Side-chain edits in a nanobody designed against a cyanovirin-N domain-containing protein

Target, a cyanovirin-N domain-containing protein from Cordycipitaceae: MHFTTHLLAALAASAGAVSASAQCSNFLGSCSGMELRFLGDNGGEPWLHANGGCGDNNGGKSYGFFDLNSKFTNHNGNLAQSDEGGFGHSCRNIRYENGVLTAECGDNNGGTPTTSINLNEYICNINGQLECF

Starting nanobody, numbered sequentially: QVQLQESGGGSVQAGGSLTLSCAASGYTPGILNMGWFRQAPGKENEGVAAILLKFNFPTYADSVKGRFTISRDNAKDTVYLRMNSLKPEDTAIYYCASTTRSPSTGLNYQYWGQGTQVTVSS

Backbone model:
Amino acid sequence: MHFTTHLLAALAASAGAVSASAQCSNFLGSCSGMELRFLGDNGGEPWLHANGGCGDNNGGKSYGFFDLNSKFTNHNGNLAQSDEGGFGHSCRNIRYENGVLTAECGDNNGGTPTTSINLNEYICNINGQLECF
Amino acid sequence: QVQLQESGGGSVQAGGSLTLSCAASGYTPGILNMGWFRQAPGKENEGVAAILLKFNFPTYADSVKGRFTISRDNAKDTVYLRMNSLKPEDTAIYYCASTTRSPSTGLNYQYWGQGTQVTVSS
Repeated sequence: MHFTTHLLAALAASAGAVSASAQCSNFLGSCSGMELRFLGDNGGEPWLHANGGCGDNNGGKSYGFFDLNSKFTNHNGNLAQSDEGGFGHSCRNIRYENGVLTAECGDNNGGTPTTSINLNEYICNINGQLECF
Repeated sequence: QVQLQESGGGSVQAGGSLTLSCAASGYTPGILNMGWFRQAPGKENEGVAAILLKFNFPTYADSVKGRFTISRDNAKDTVYLRMNSLKPEDTAIYYCASTTRSPSTGLNYQYWGQGTQVTVSS
């Protein structure tokens, strides 16, 4: 029973913990001066910029950019995290405040409801760089 | 693989100017972001400036804003750090670094140069 008890405890603990914390999060805990920037031609694409920097593993800071359009999508008028990306192509009035991305996004019924997503639940700082996985 | 080579370091008196260069070679088409970091003896490595190459969009540490300028040569895989009004506290080894993926994929600076010494005497 020693091996069975040990194996069950390890599997239960690791499976629960790993599944619950699989997404990266909490970039606001170590990044400052966060701003939304529209970069490029024709009104630009939405990027998150850490103008105050993000803490790195060595007690310093790095200054990074995050392509929001690569990791967030519009699912029928709702912002969602997805590697499909592309929300900026069907959303307007895109804005950011205190970790929350808000926009009016096209739905399947010809409407453009307002939708929000808390980026602090999906974006983390890894060694000074903003990531989403 | 990307290789980075810094140049332009040296010694100057306080109030002086230097321009550092970082030339990238190897597999450069995937480079999205280049930056300058510095490390003084006994201090942490810190970011100084970075540029998002696709948009020629720079950012700066507060300690260098208004004094340093990062730029790129559009015809080359080269970025420059023009450092004006240098202070003794700017004395450090300056490293160039780059990523080969979008910042949104979460990759850290993967490629680093060997560093170039900047010494500012009072």

All structures and binding effects described here are computed rather than measured.

The first variant, N33Q+F55Y+T59S, ranks far better than the starting nanobody and becomes the parent sequence. Gln33 in CDR1 still rests on target Phe65, and Tyr55 in CDR2 still lies against target Leu39, Gly40 and Trp47. Ser59, also in CDR2, keeps the hydrogen bond to target His49 but no longer touches target Tyr63. Elsewhere, binder Lys65 gains a hydrogen bond to target Asn51. This comparison cannot apportion the gain among the edits.

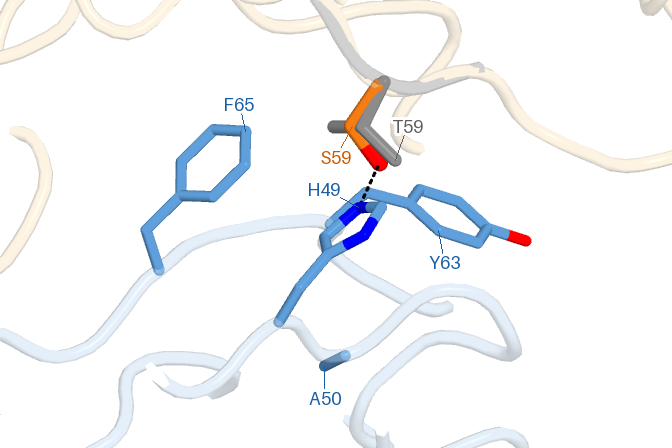
T59S near target His49, Tyr63 and Phe65, with the old binder laid onto the new pose, the old side chain gray, the new one orange and target residues blue. Only one of the repeated predictions is pictured each time, with dashes for its possible hydrogen bonds; the text follows the consensus of the predictions, so the two can differ.

Y55F+L107G+Y109E is predicted to be severely damaging. Phe55 keeps the neighbors of the tyrosine, but Glu109 in CDR3 loses the contact its aromatic predecessor made with target Gln129. The pose shifts: binder Thr99 and Asn108 form hydrogen bonds to target Gln129 and Glu131, respectively, while binder Gln33 leaves target Phe65 and the bond to target Asn51 disappears. The new polar contacts apparently fail to compensate.

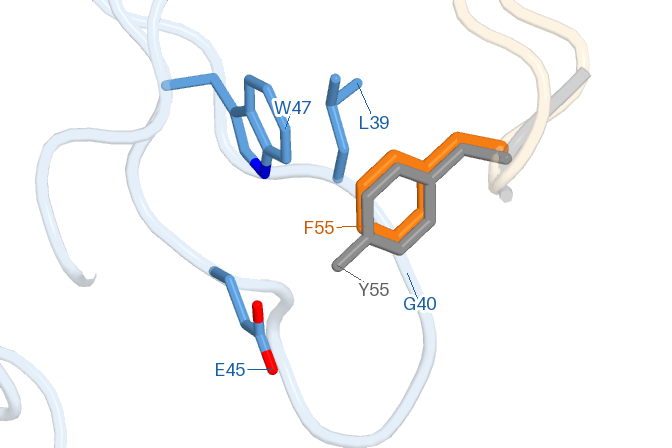
Y55F beside target Leu39, Gly40, Glu45 and Trp47.

With L52E+Y55F+S102W, predicted affinity is much lower, and the nanobody cannot be placed reliably. Leu52 in CDR2 normally sits against target Trp47 and Phe65, where burying a carboxylate would probably be costly. Ser102 in CDR3 has no stable target contact to lose.

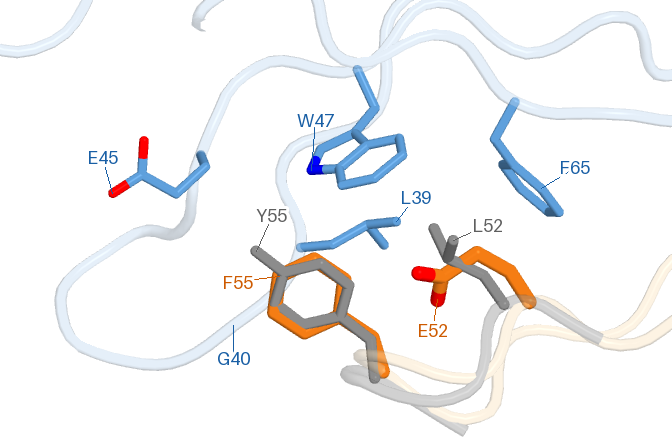
Y55F and L52E near target Leu39, Trp47 and Phe65.

Q33W+A50Y+Y55T also ranks far worse than the parent sequence. No dependable pose emerges. Large rings replace Gln33, next to target Phe65, and Ala50, which only grazes target Tyr63, while the ring at position 55 is removed. Both crowding and lost coverage are plausible causes.

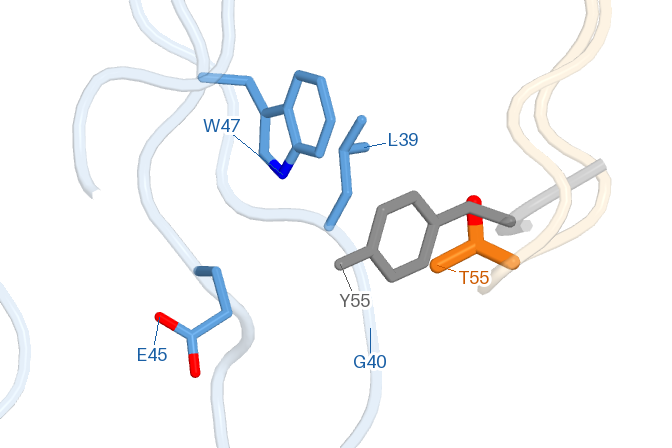
Y55T beside target Leu39, Gly40, Glu45 and Trp47.

The single edit L52F is predicted to be strongly damaging. The binding mode becomes uncertain even though the side chain stays hydrophobic. The space beside target Trp47 and Phe65 seems to suit a branched leucine better than a larger, flat ring.

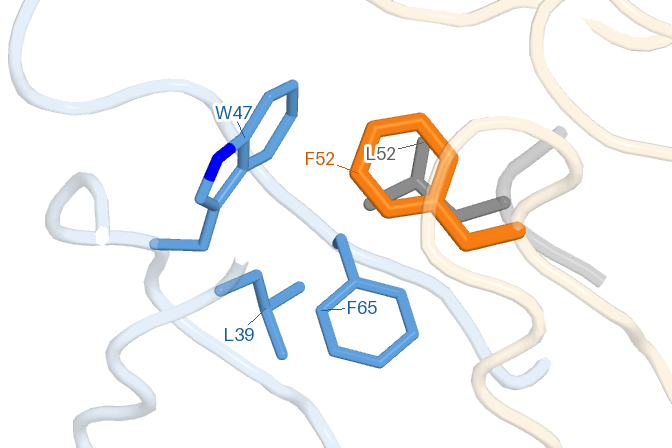
L52F near target Leu39, Trp47 and Phe65.

L107R+N108L+Q110R, all in CDR3, is predicted to be advantageous and is carried forward. Leu107 only brushes target Glu131, whereas Arg107 lies against target Phe66. Leu108 keeps the asparagine's contact with target Gln129 and extends to target Ile126, a suitable nonpolar partner. Position 110 makes no steady contact before or after. Broader coverage by the loop may explain the gain, but no edit is isolated.

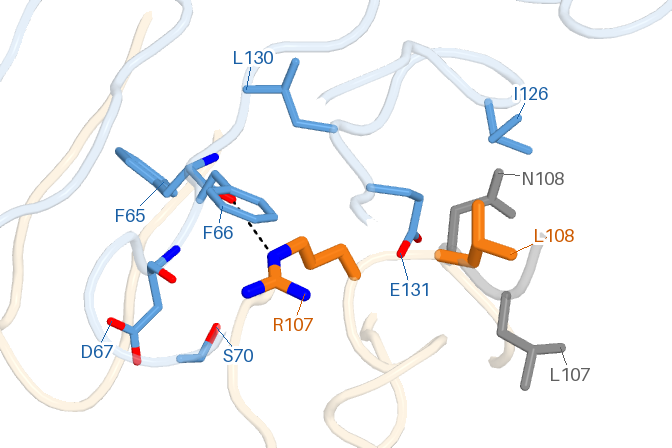
L107R and N108L near target Phe66, Ile126 and Glu131, with the old binder laid onto the new pose.

Y55F alone gives much lower predicted affinity than the updated parent sequence. The ring still meets target Leu39, Gly40 and Trp47, so the contacts do not explain the loss. The result points to the tyrosine hydroxyl, although no hydrogen-bond partner is identified for it.

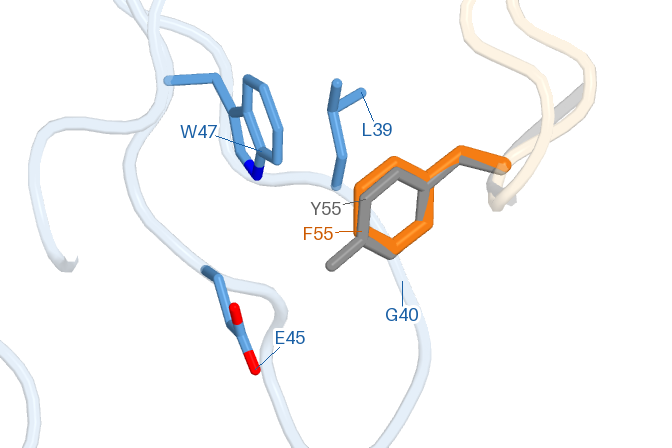
Y55F with target Leu39, Gly40, Glu45 and Trp47.

The variant L52N+F57W+R107S ranks far worse. Its placement on the target is unresolved. Asn52 brings a polar amide to an aromatic patch, and Ser107 is probably too short to reach target Phe66. Trp57 enlarges a CDR2 ring that already fits among target Arg37, Leu39, His49 and Phe65.

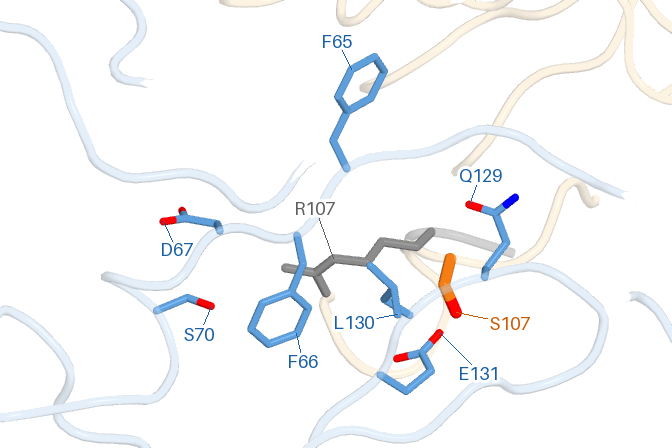
R107S near target Phe66 and Glu131, with the variant laid onto the earlier design's pose.

Predicted affinity is far lower for Y55A+S59H+Y109H, which yields no reliable complex. Ala55 gives up the ring that covers target Leu39 and Trp47, and His59 puts a ring where a small hydroxyl bonds to target His49. His109 alters the contact with target Gln129. Any of these could contribute.

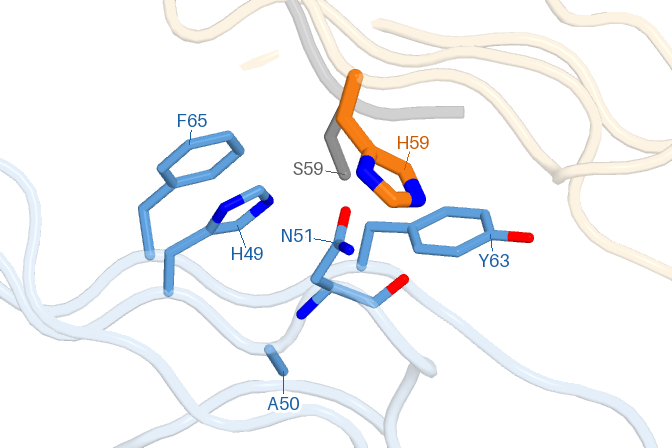
S59H near target His49, Tyr63 and Phe65.

L52M+S59I+R107G is predicted to be highly damaging. The pose is again uncertain. Met52 is nonpolar but lacks the branching of leucine, Ile59 cannot hydrogen-bond to target His49, and Gly107 has no side chain to offer target Phe66.

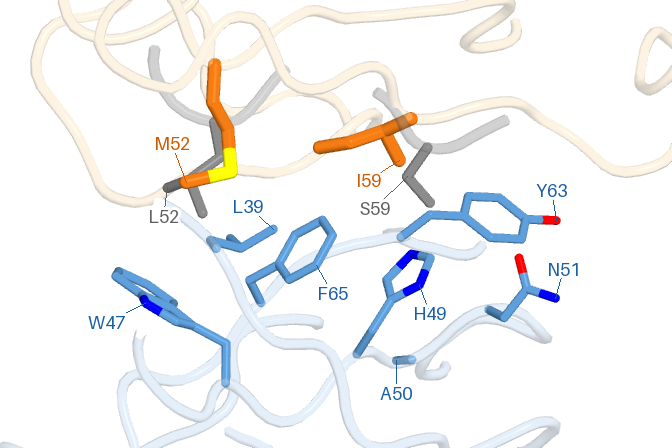
S59I and L52M near target Trp47, His49 and Phe65.

Y55L+F57W+R107Y ranks far below the parent sequence, with no well-defined binding mode. Leu55 has neither ring nor hydroxyl, Trp57 adds bulk near target His49, and Tyr107 removes a positive charge from CDR3. Preserving general hydrophobicity in CDR2 does not appear to be enough in this combination.

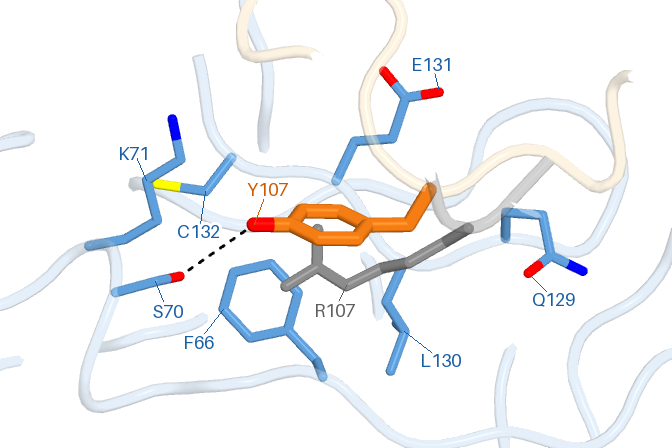
R107Y near target Phe66, Gln129 and Glu131.

For L52R+F57R+S59K, predicted affinity is sharply lower. No trustworthy pose is found. Long cationic side chains now face the largely nonpolar surface around target Leu39, Trp47 and Phe65. They would be costly to bury, and Arg57 may also be repelled by target Arg37.

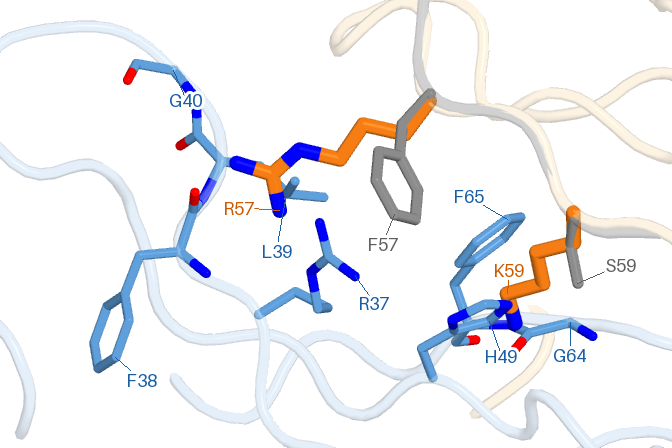
F57R and S59K near target Arg37, His49 and Phe65, with the variant laid onto the earlier design's pose.

On its own, L52S ranks far worse and leaves the binding mode unsettled. A small polar side chain presumably cannot fill the space against target Trp47 and Phe65. Together with L52F, this suggests that the position requires a close match in size and shape.

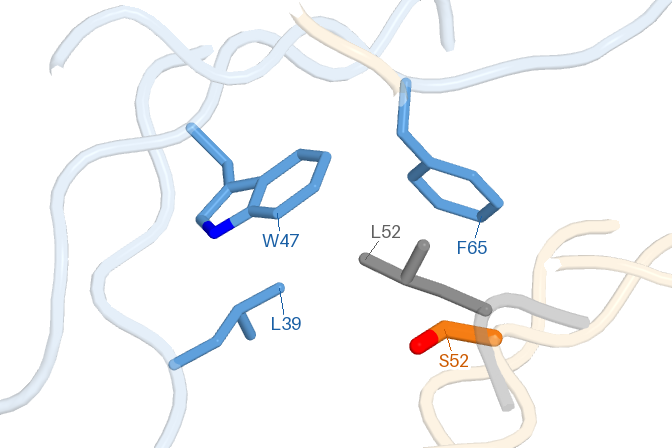
L52S near target Leu39, Trp47 and Phe65, with the variant laid onto the earlier design's pose.

Heavy damage is predicted for L52A+S59R+L108I. The complex cannot be modelled with confidence. Ala52 probably leaves a gap at the aromatic patch, and Arg59 is much longer than the serine that bonds to target His49. The effect of the milder Ile108, near target Ile126 and Gln129, cannot be separated from theirs.

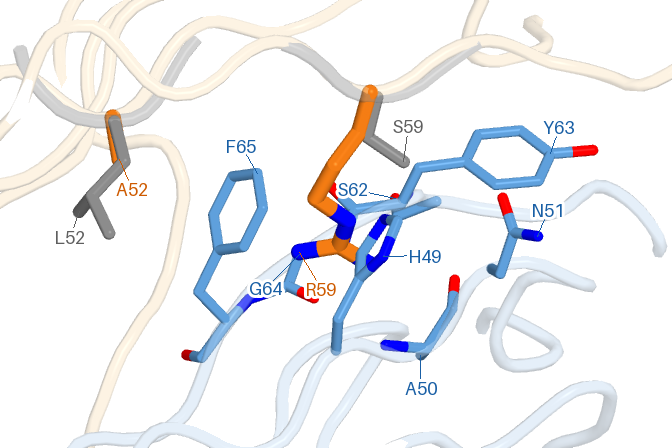
S59R and L52A near target His49, Tyr63 and Phe65.

L52F+Y55F+T105V has far lower predicted affinity and no dependable pose. Both CDR2 edits rank much worse individually, which could account for the result. Little can therefore be inferred about Val105, which replaces a CDR3 threonine that only skims target Glu131.

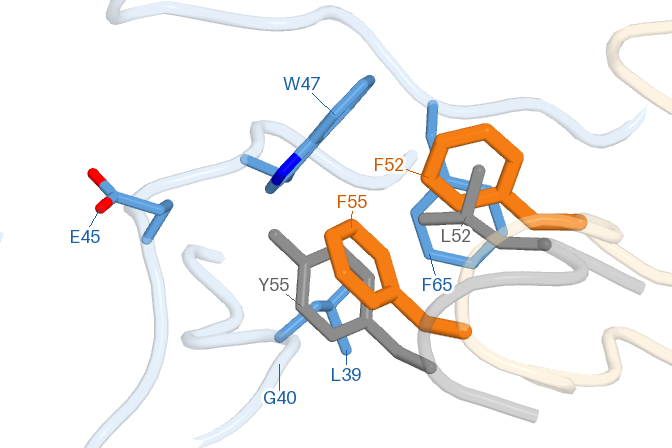
Y55F and L52F near target Leu39, Trp47 and Phe65.

T99V is predicted to be advantageous and joins the parent sequence. Thr99 in CDR3 has no steady target contact, whereas the similarly shaped Val99 rests against target Gln129. Replacing the hydroxyl with a methyl may make this surface easier to bury. Nearby contacts rearrange: binder Arg107 moves from target Phe66 to Phe133, binder Leu108 reaches target Glu131, and binder Tyr109 leaves target Gln129. Framework Phe37 also gains contact with target Ser62.

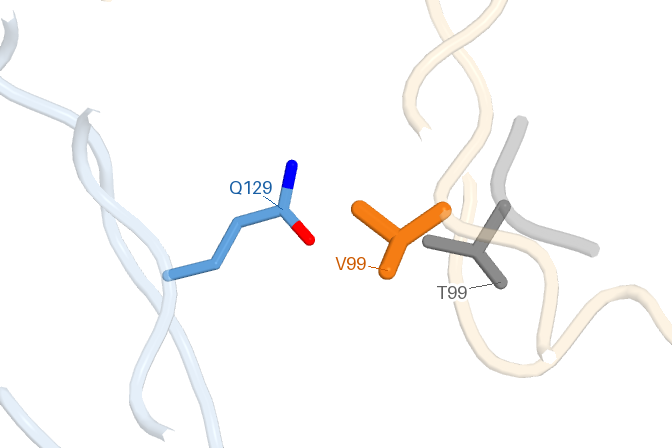
T99V beside target Gln129.

In this new background, Y55F ranks worse, though by less than before. The ring again retains its target neighbors. Binder Ser59 gains contact with target Tyr63, and binder Arg110 bonds to the backbone of target Asn127. However, binder Phe37, Glu44 and Ser59 lose their packing against target Ser62, Asn58 and His49, respectively. The hydroxyl may help set the overall pose, and Tyr55 is retained.

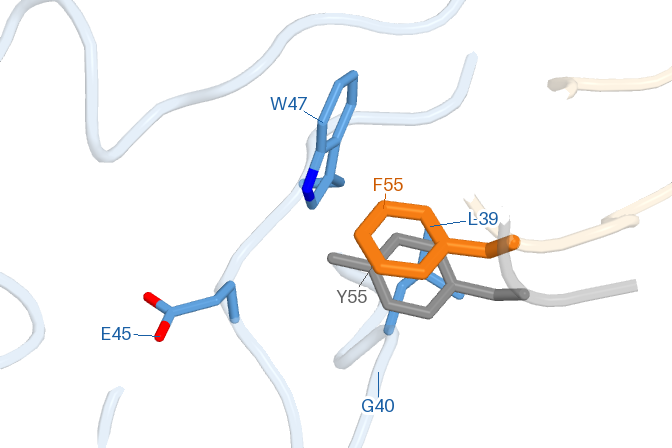
Y55F next to target Leu39, Gly40, Glu45 and Trp47.

The best design is N33Q+F55Y+T59S+T99V+L107R+N108L+Q110R, which ranks far better than the start and has a confidently predicted interface.

Its sequence is: QVQLQESGGGSVQAGGSLTLSCAASGYTPGILQMGWFRQAPGKENEGVAAILLKYNFPSYADSVKGRFTISRDNAKDTVYLRMNSLKPEDTAIYYCASVTRSPSTGRLYRYWGQGTQVTVSS

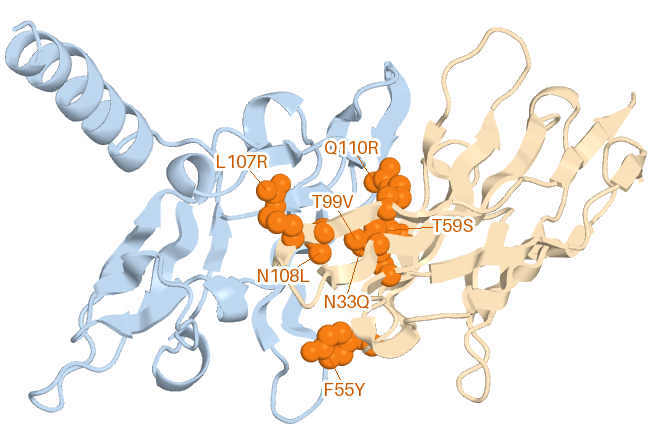
The whole final complex, with the target pale blue, the binder pale orange and side chains that differ from the start as orange spheres.

The predictions favor a binder whose CDR2 closely fits the target surface formed by Leu39, Trp47, His49 and Phe65. The best-supported choices are leucine at position 52 and tyrosine at 55, since single edits at either rank worse. Phe57 and a small hydroxyl side chain at 59, bonded to target His49, complete this core, although they are changed only in combination with other edits. Binder Gln33 touches target Phe65 and bonds to the backbone of target Tyr63. The unedited framework contributes through Phe37, Glu44 and Ala61, and through a backbone hydrogen bond from Gly47 to target Lys61.

In CDR3, the predictions favor nonpolar Val99 against target Gln129 and, as a group, Arg107, Leu108 and Arg110. In the final model, Arg107 forms a salt bridge with target Glu131 and touches target Phe133, Leu108 lies against target Glu131, and Arg110 hydrogen-bonds to target Ser62. The predictions argue against resizing Leu52, removing the Tyr55 hydroxyl, and, less directly, adding bulk or charge at positions 57 and 59.